The target was a winged helix family transcriptional regulator from the Terrabacteria group, possibly a single domain of it. Its binding site combined a helix face, the loop following it, and neighbouring strands and loops.

Target sequence: MPVELTYKEFELLRFMAARPGKVFTRETLLEQVWGYDYFGGARTVDVHIRRIRSKIEREGRTYIRTVRGVGYIFEPLENPDPHLAGGDPAPKGPSH

Starting nanobody sequence: QVQLVESGGALVQPGGSLRLSCAASGFSVIDAYMRWYRQAPGKEREWVAGIGPGTDITSYEDSVEGRFTISRDDARNTVYLQMNSLKPEDTAVYYCAALVFREGGPVTAYWGQGTQVTVSS

In silico complex, binder last:
Amino acid sequence: MPVELTYKEFELLRFMAARPGKVFTRETLLEQVWGYDYFGGARTVDVHIRRIRSKIEREGRTYIRTVRGVGYIFEPLENPDPHLAGGDPAPKGPSH
Amino acid sequence: QVQLVESGGALVQPGGSLRLSCAASGFSVIDAYMRWYRQAPGKEREWVAGIGPGTDITSYEDSVEGRFTISRDDARNTVYLQMNSLKPEDTAVYYCAALVFREGGPVTAYWGQGTQVTVSS
């Protein structure tokens, strides 16, 4: 079953995906996605990244990598099985 | 319904060029992370190139950078892979893929059925 992103999760993911391979600090992501007048802590970014990962990084697929001490990068590492992708059309049935 | 249809695969000589096309329906290519993968006989499918939604920012696997170019034609809802200086190691089935982003919805991955590229002397 597909799991839906909230509006802010969608905005964060799309911002990063639009700039594949660019490393963003938490502060930059907070400013660019939540805005300059948002004064919640940078942990807001961490929480949203965790939620996105739990929703889309399944079955050996990763899209967001943590750059330790720096921030986050959209850098897909997909080993896709088209039968498990949940997309339309699937050429064959599920692999279980 | 979402469809991705690849075309343009052919037999070419080493050093030759090809342009692959991926015609999309059911979503706008400017709204998705569009990418190409390839799978050589007996090998795992590997990522080749990607282009970000809403931008012209591209990324490439090291072995194709400088030789291959991904591009997007928003009016035709089509993504291209221009392949220059082809080598026998580039022989593979090439797949177009989309990661489609919808506000308030799921993130969904879609795949085409592939187009064969053969580089042989």

Every structure and binding outcome here came from computation, and none was measured. Numbering runs sequentially along each chain, not by an antibody scheme. Residues belong to the nanobody unless marked as the target's, and each round modified the best design so far, the incumbent.

## Round 1: p.Pro53Val + p.Ala109Asp

Pro53 in CDR2 lay against target Arg14, Ala17 and Ala18, while Ala109 in CDR3 shared a backbone hydrogen bond with target Gly87. Following these mutations, predicted binding was enhanced, and the variant became the incumbent. In a shifted pose, Val53 bonded backbone to backbone with target Ala17, and Asp109 gained a salt bridge to target Arg61 and a hydrogen bond to target Tyr63. Either mutation could explain the gain.

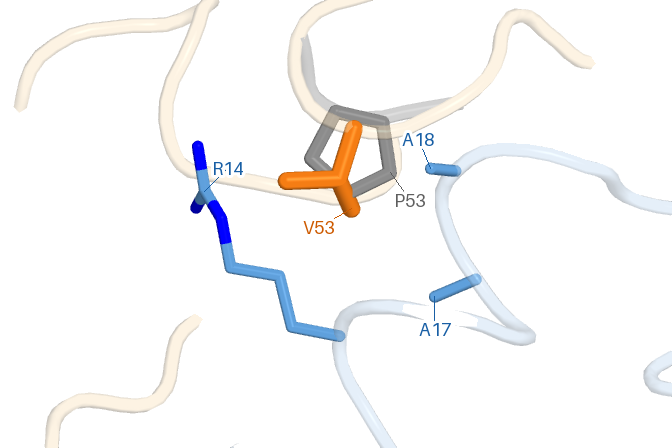
The p.Pro53Val site, with the old side chain gray, the new one orange, and target Arg14, Ala17 and Ala18 blue. Each close-up shows one of several predicted models, with close polar atoms joined by dashes; the discussion ignores those that don't recur across predictions.

## Round 2: p.Gly52Phe

Gly52 in CDR2 grazed target Ala17, Ala18 and Pro20. The computed verdict was greatly reduced binding. No reliable pose emerged, suggesting that a ring could not fit where glycine approached the helix.

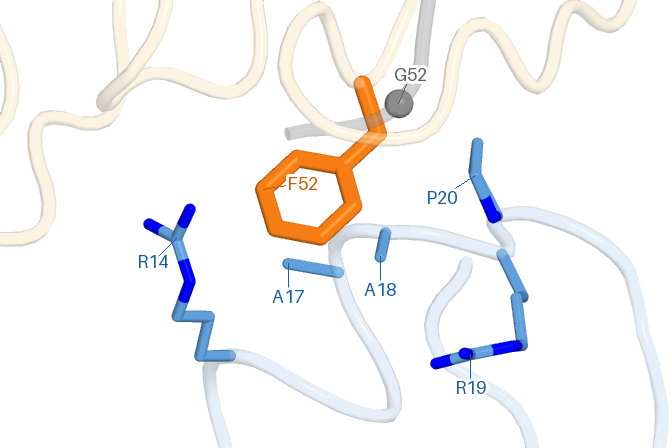
The p.Gly52Phe variant overlaid on the incumbent's pose, near target Ala17, Ala18 and Pro20.

## Round 3: p.Val53Phe + p.Ser59Trp

Val53 contacted target Arg14 and Ala17, and Ser59 in CDR2 brushed target Pro20. Versus the incumbent, this variant was predicted to be much the weaker binder. It could not be placed confidently, perhaps because one or both rings crowded the interface.

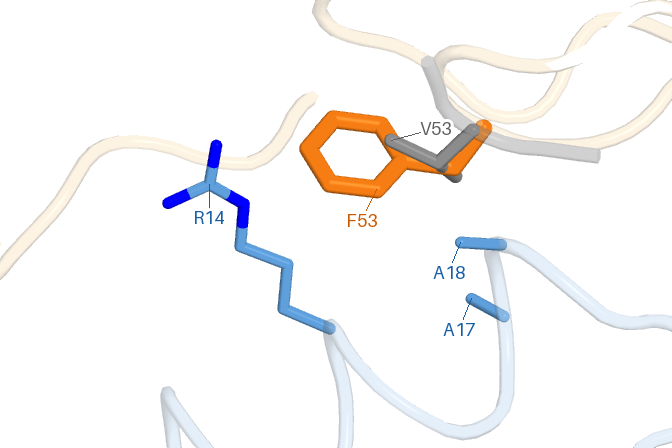
The p.Val53Phe site with target Arg14, Ala17 and Ala18.

## Round 4: p.Tyr33Val + p.Gly52Ser

Tyr33 in CDR1 rested on target Pro20, Phe74 and Pro76, while Gly52 skimmed the target helix. Following these mutations, predicted binding fell sharply, leaving no dependable pose. Lost aromatic packing and crowding at position 52 were both plausible causes.

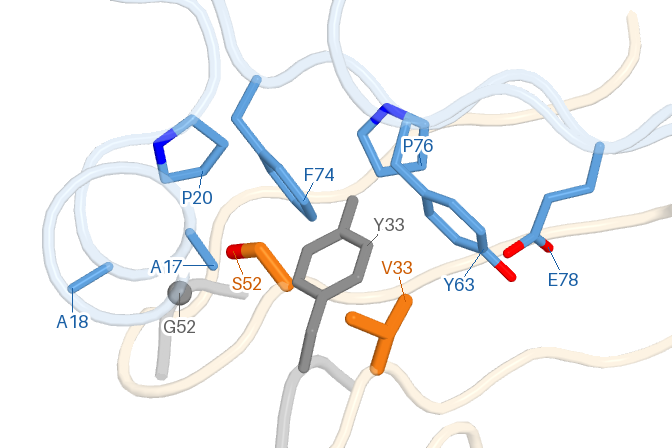
The p.Tyr33Val + p.Gly52Ser sites with target Ala17, Pro20, Phe74 and Pro76.

## Round 5: p.Thr55Tyr

Thr55 in CDR2 touched target Ala18 and hydrogen-bonded to its backbone. The modelled verdict was reduced binding. Tyr55 kept the contact but lost the bond, probably because its hydroxyl sat too far out.

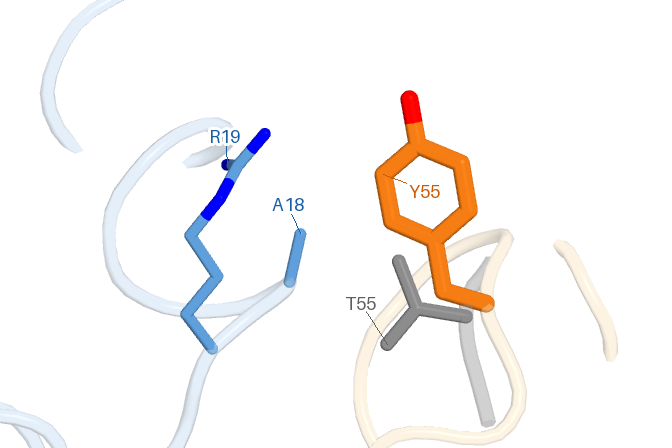
The p.Thr55Tyr site with target Ala18 and Arg19.

## Round 6: p.Tyr33Arg

Arginine replaced the ring lying on target Pro20, Phe74 and Pro76. Against the incumbent, this variant was the weaker predicted binder. Arg33 formed a salt bridge with target Glu78 but left target Pro76, and the shifted pose rearranged CDR3 contacts. The new charge pair apparently did not repay the losses.

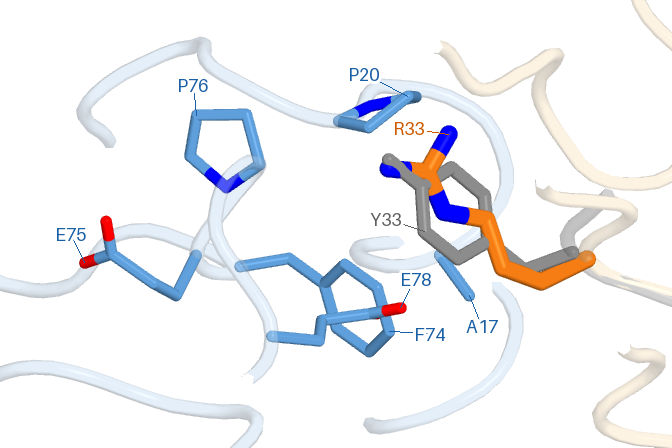
The p.Tyr33Arg site with target Pro20, Phe74, Pro76 and Glu78.

## Round 7: p.Val53Lys + p.Leu99Asp + p.Gly104Pro

Val53 adjoined target Arg14. In CDR3, Leu99 covered target Tyr63 and Phe74, and Gly104 shared a backbone hydrogen bond with target Leu5. Following these mutations, computed binding was greatly reduced, with no credible pose. Charge repulsion, a buried carboxylate or proline's constrained backbone could each have contributed.

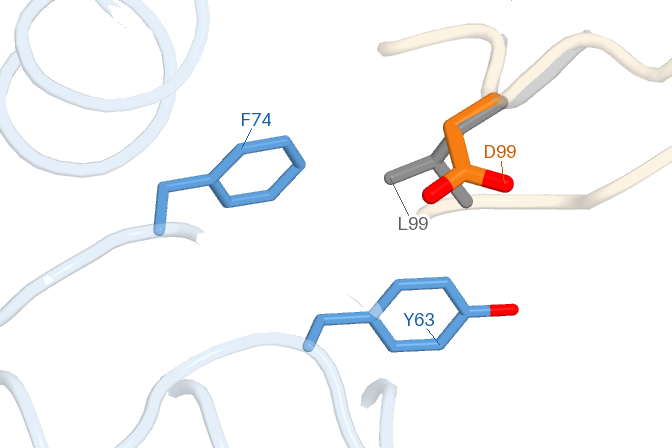
The p.Leu99Asp site overlaid on the incumbent's pose, with target Tyr63 and Phe74.

## Round 8: p.Gly52Tyr + p.Val53Tyr + p.Thr108Glu

Gly52 and Val53 faced the target helix, while Thr108 in CDR3 had no stable partner. The verdict was far weaker predicted binding. The pose was unresolved, though crowding at position 52 would fit round 2.

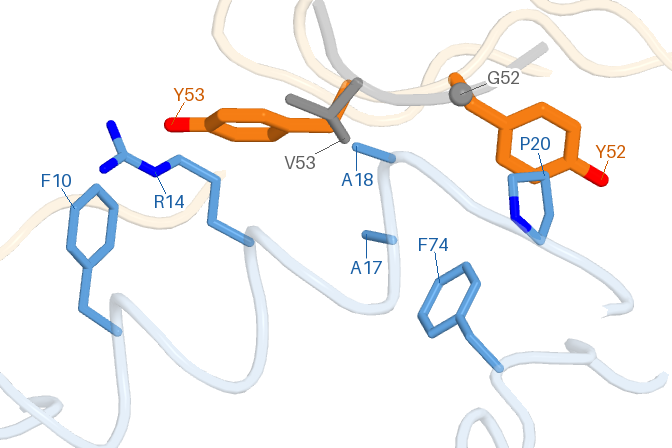
The p.Gly52Tyr + p.Val53Tyr sites with target Arg14, Ala17, Ala18 and Pro20.

## Round 9: p.Thr108Ala

Thr108, which lacked a steady target contact, was now mutated alone. Versus the incumbent, the variant was predicted to be much the stronger binder, and it was carried forward. Ala108 settled against target Pro2, and a shift in pose let Tyr33 and framework Tyr37 hydrogen-bond to target Glu75. A small, unbranched side chain may have allowed better seating.

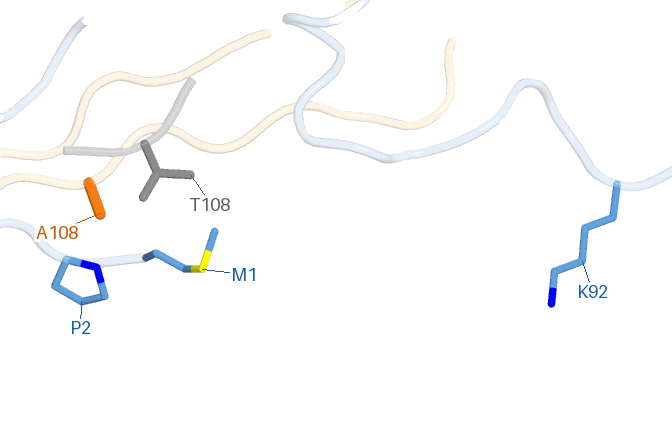
The p.Thr108Ala site with target Met1, Pro2 and Lys92.

## Round 10: p.Val53Phe + p.Phe101Asp + p.Asp109Glu

Val53 met the target helix, Phe101 in CDR3 covered target Phe10, Leu13, Arg14 and Ala17, and Asp109 hydrogen-bonded to target Tyr63. Following these mutations, modelled binding dropped steeply, without a trustworthy pose. Putting charge on a largely hydrophobic patch was a likely cost, though it was not tested alone.

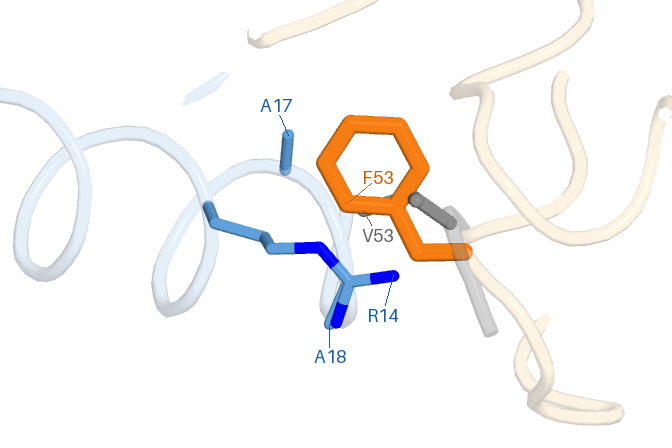
The p.Val53Phe site overlaid on the incumbent's pose, with target Arg14, Ala17 and Ala18.

## Round 11: p.Ala108Tyr

Ala108 sat against target Pro2. The computed verdict on tyrosine was reduced binding. Tyr108 added a hydrogen bond to the backbone of target Met1, but Tyr33 and Tyr37 lost theirs to target Glu75. Bulk here seemed to cost contacts elsewhere.

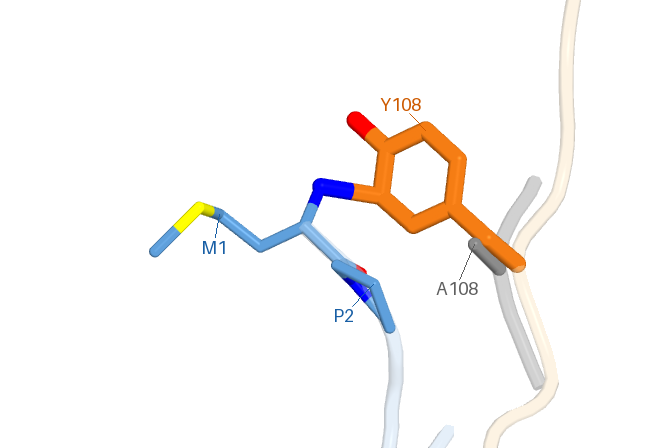
The p.Ala108Tyr site with target Met1 and Pro2.

## Round 12: p.Tyr33Lys + p.Thr55Ser + p.Arg102Lys

Tyr33 engaged target Pro20, Phe74 and Glu75, Thr55 held target Ala18, and Arg102 in CDR3 grazed target Phe10. Compared with the incumbent, this variant was expected to bind far more weakly. No reliable pose was available to explain why, although a positive charge at position 33 had also fared poorly in round 6.

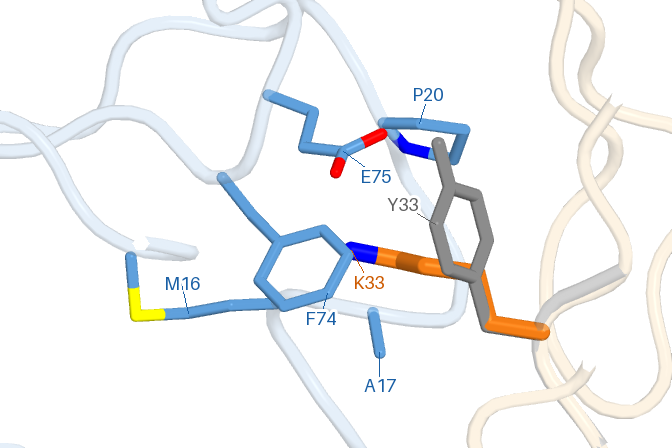
The p.Tyr33Lys site overlaid on the incumbent's pose, with target Pro20, Phe74 and Glu75.

## Round 13: p.Val53Trp + p.Gly105Ile + p.Ala108Ile

Val53 lay on the target helix, Gly105 in CDR3 skimmed the target's Val3 to Leu5 strand, and Ala108 touched target Pro2. Following these mutations, predicted binding was greatly reduced. Trp53 still reached the helix and Ile108 kept its partner, but the pose shifted and the bonds to target Glu75 disappeared. Added bulk at any of these positions might have been responsible.

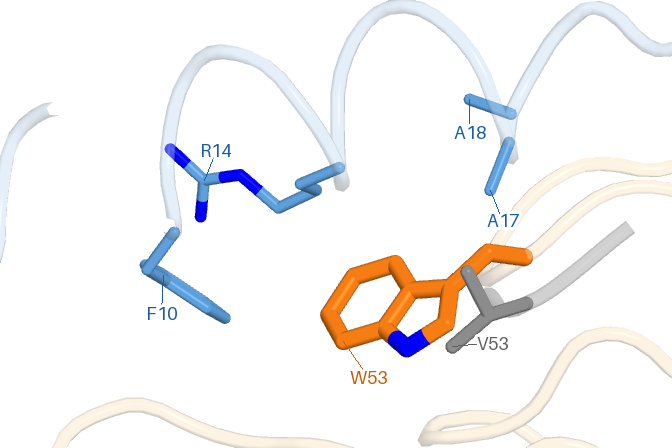
The p.Val53Trp site with target Phe10, Arg14, Ala17 and Ala18.

## Round 14: p.Tyr33Asn + p.Ile57Trp + p.Pro106Arg

Tyr33 contacted target Pro20, Phe74 and Glu75, Ile57 in CDR2 leaned on target Arg19, and Pro106 in CDR3 made only glancing contact. The verdict was improved predicted binding, making this variant the incumbent.

In a shifted pose, Asn33 stayed on target Phe74 and hydrogen-bonded to the backbone of target Ala17. Trp57 spread over target Arg19, Pro20 and Lys22, bonding to that proline's backbone, while Arg106 remained peripheral. Tyr37 switched from target Glu75 to the backbone of target Pro76. These new bonds may have helped, but no single mutation could be credited.

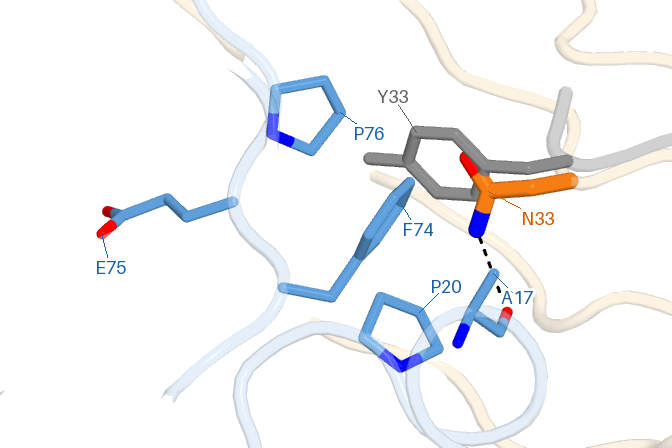
The p.Tyr33Asn site with target Ala17, Pro20, Phe74 and Glu75.

## Round 15: p.Arg35Gly + p.Ile51Pro + p.Val53Thr

Arg35 in CDR1 rested on target Pro76, Ile51 in CDR2 brushed target Pro20, and Val53 met target Arg14, Ala17 and Ala18. Versus the incumbent, this was by far the weaker predicted binder. Gly35 had no steady contact, Pro51 remained marginal, and Thr53 held only target Ala17, albeit with an added hydrogen bond. Lost packing or strain from proline may have outweighed that bond.

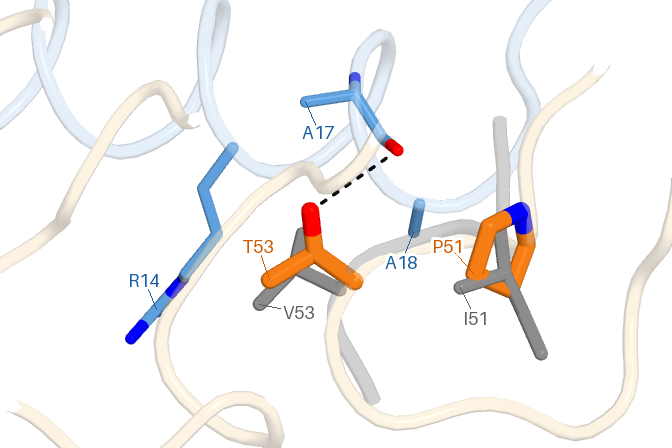
The p.Ile51Pro + p.Val53Thr sites with target Arg14, Ala17 and Ala18.

## Round 16: p.Trp57Glu

Trp57 spanned target Arg19, Pro20 and Lys22. Following the mutation, predicted binding was essentially unaltered, and the incumbent stayed. Glu57 touched only target Arg19, while Ser59 picked up target Pro20 and Tyr37 reached target Glu78. Those contacts may have compensated, or the indole contributed less than its footprint suggested.

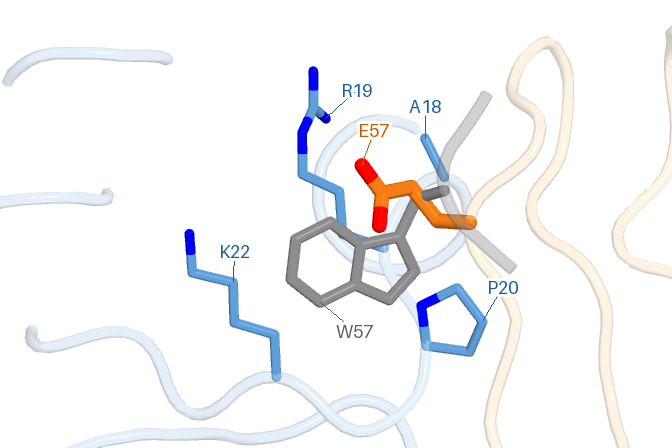
The p.Trp57Glu site with target Arg19, Pro20 and Lys22.

## Round 17: p.Trp57Tyr + p.Phe101Tyr + p.Arg102Val

Trp57 covered the loop around target Pro20, Phe101 lay on the target helix, and Arg102 grazed target Phe10. The modelled verdict was greatly reduced binding. Tyr57 held less of the loop, while Tyr101 and Val102 kept their predecessors' partners. Asn33 and Tyr37 lost their bonds to the target backbone, which perhaps outweighed a salt bridge gained between Asp31 and target Arg14. The contacts did not single out a responsible mutation.

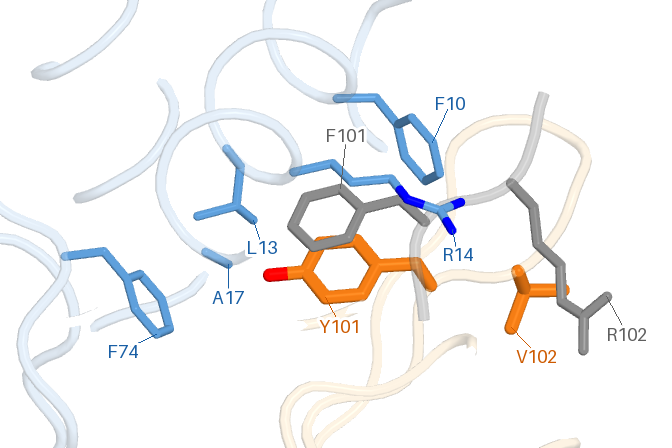
The p.Phe101Tyr + p.Arg102Val sites with target Phe10, Leu13, Arg14 and Ala17.

## What the predictions favored

The best design was that of round 14, with far better predicted binding than the start and a confidently modelled interface. It carried p.Tyr33Asn + p.Pro53Val + p.Ile57Trp + p.Pro106Arg + p.Thr108Ala + p.Ala109Asp.

Final sequence: QVQLVESGGALVQPGGSLRLSCAASGFSVIDANMRWYRQAPGKEREWVAGIGVGTDWTSYEDSVEGRFTISRDDARNTVYLQMNSLKPEDTAVYYCAALVFREGGRVADYWGQGTQVTVSS

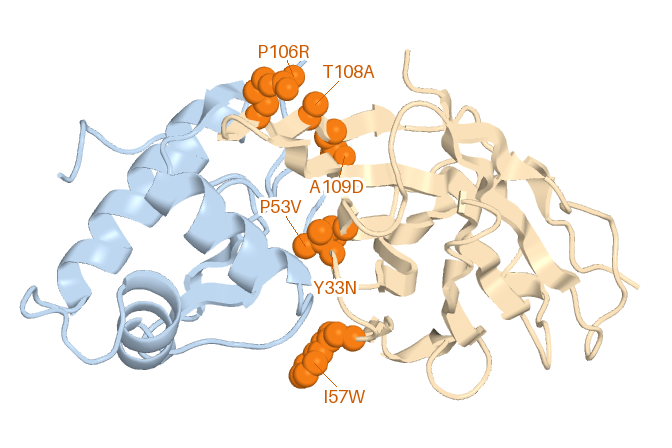
The final complex, with the target pale blue, the nanobody pale orange, and side chains differing from the start as orange spheres.

The predictions favored a hydrophobic CDR3 core: Leu99 on target Tyr63 and Phe74, Phe101 on the helix, and Val107 on target Leu5, Phe10 and Leu13. Gly105 and Val107 paired with the target's strand through their backbones. Around this core, Val53 fitted the helix, polar Asn33, Tyr37 and Thr55 bonded to the target backbone, and acidic Asp109 met target Arg61 and Tyr63. Most of these roles were inferred from contacts or combined mutations.

Single mutations gave the clearest guidance, favoring glycine at 52, a short hydrogen-bonding threonine at 55 and a small alanine at 108, while 57 accepted tryptophan or glutamate. The predictions argued against aromatic bulk at 52, 55 or 108 and positive charge at 33. Less certainly, they also disfavored large residues at 53 and acidic ones at 99 or 101.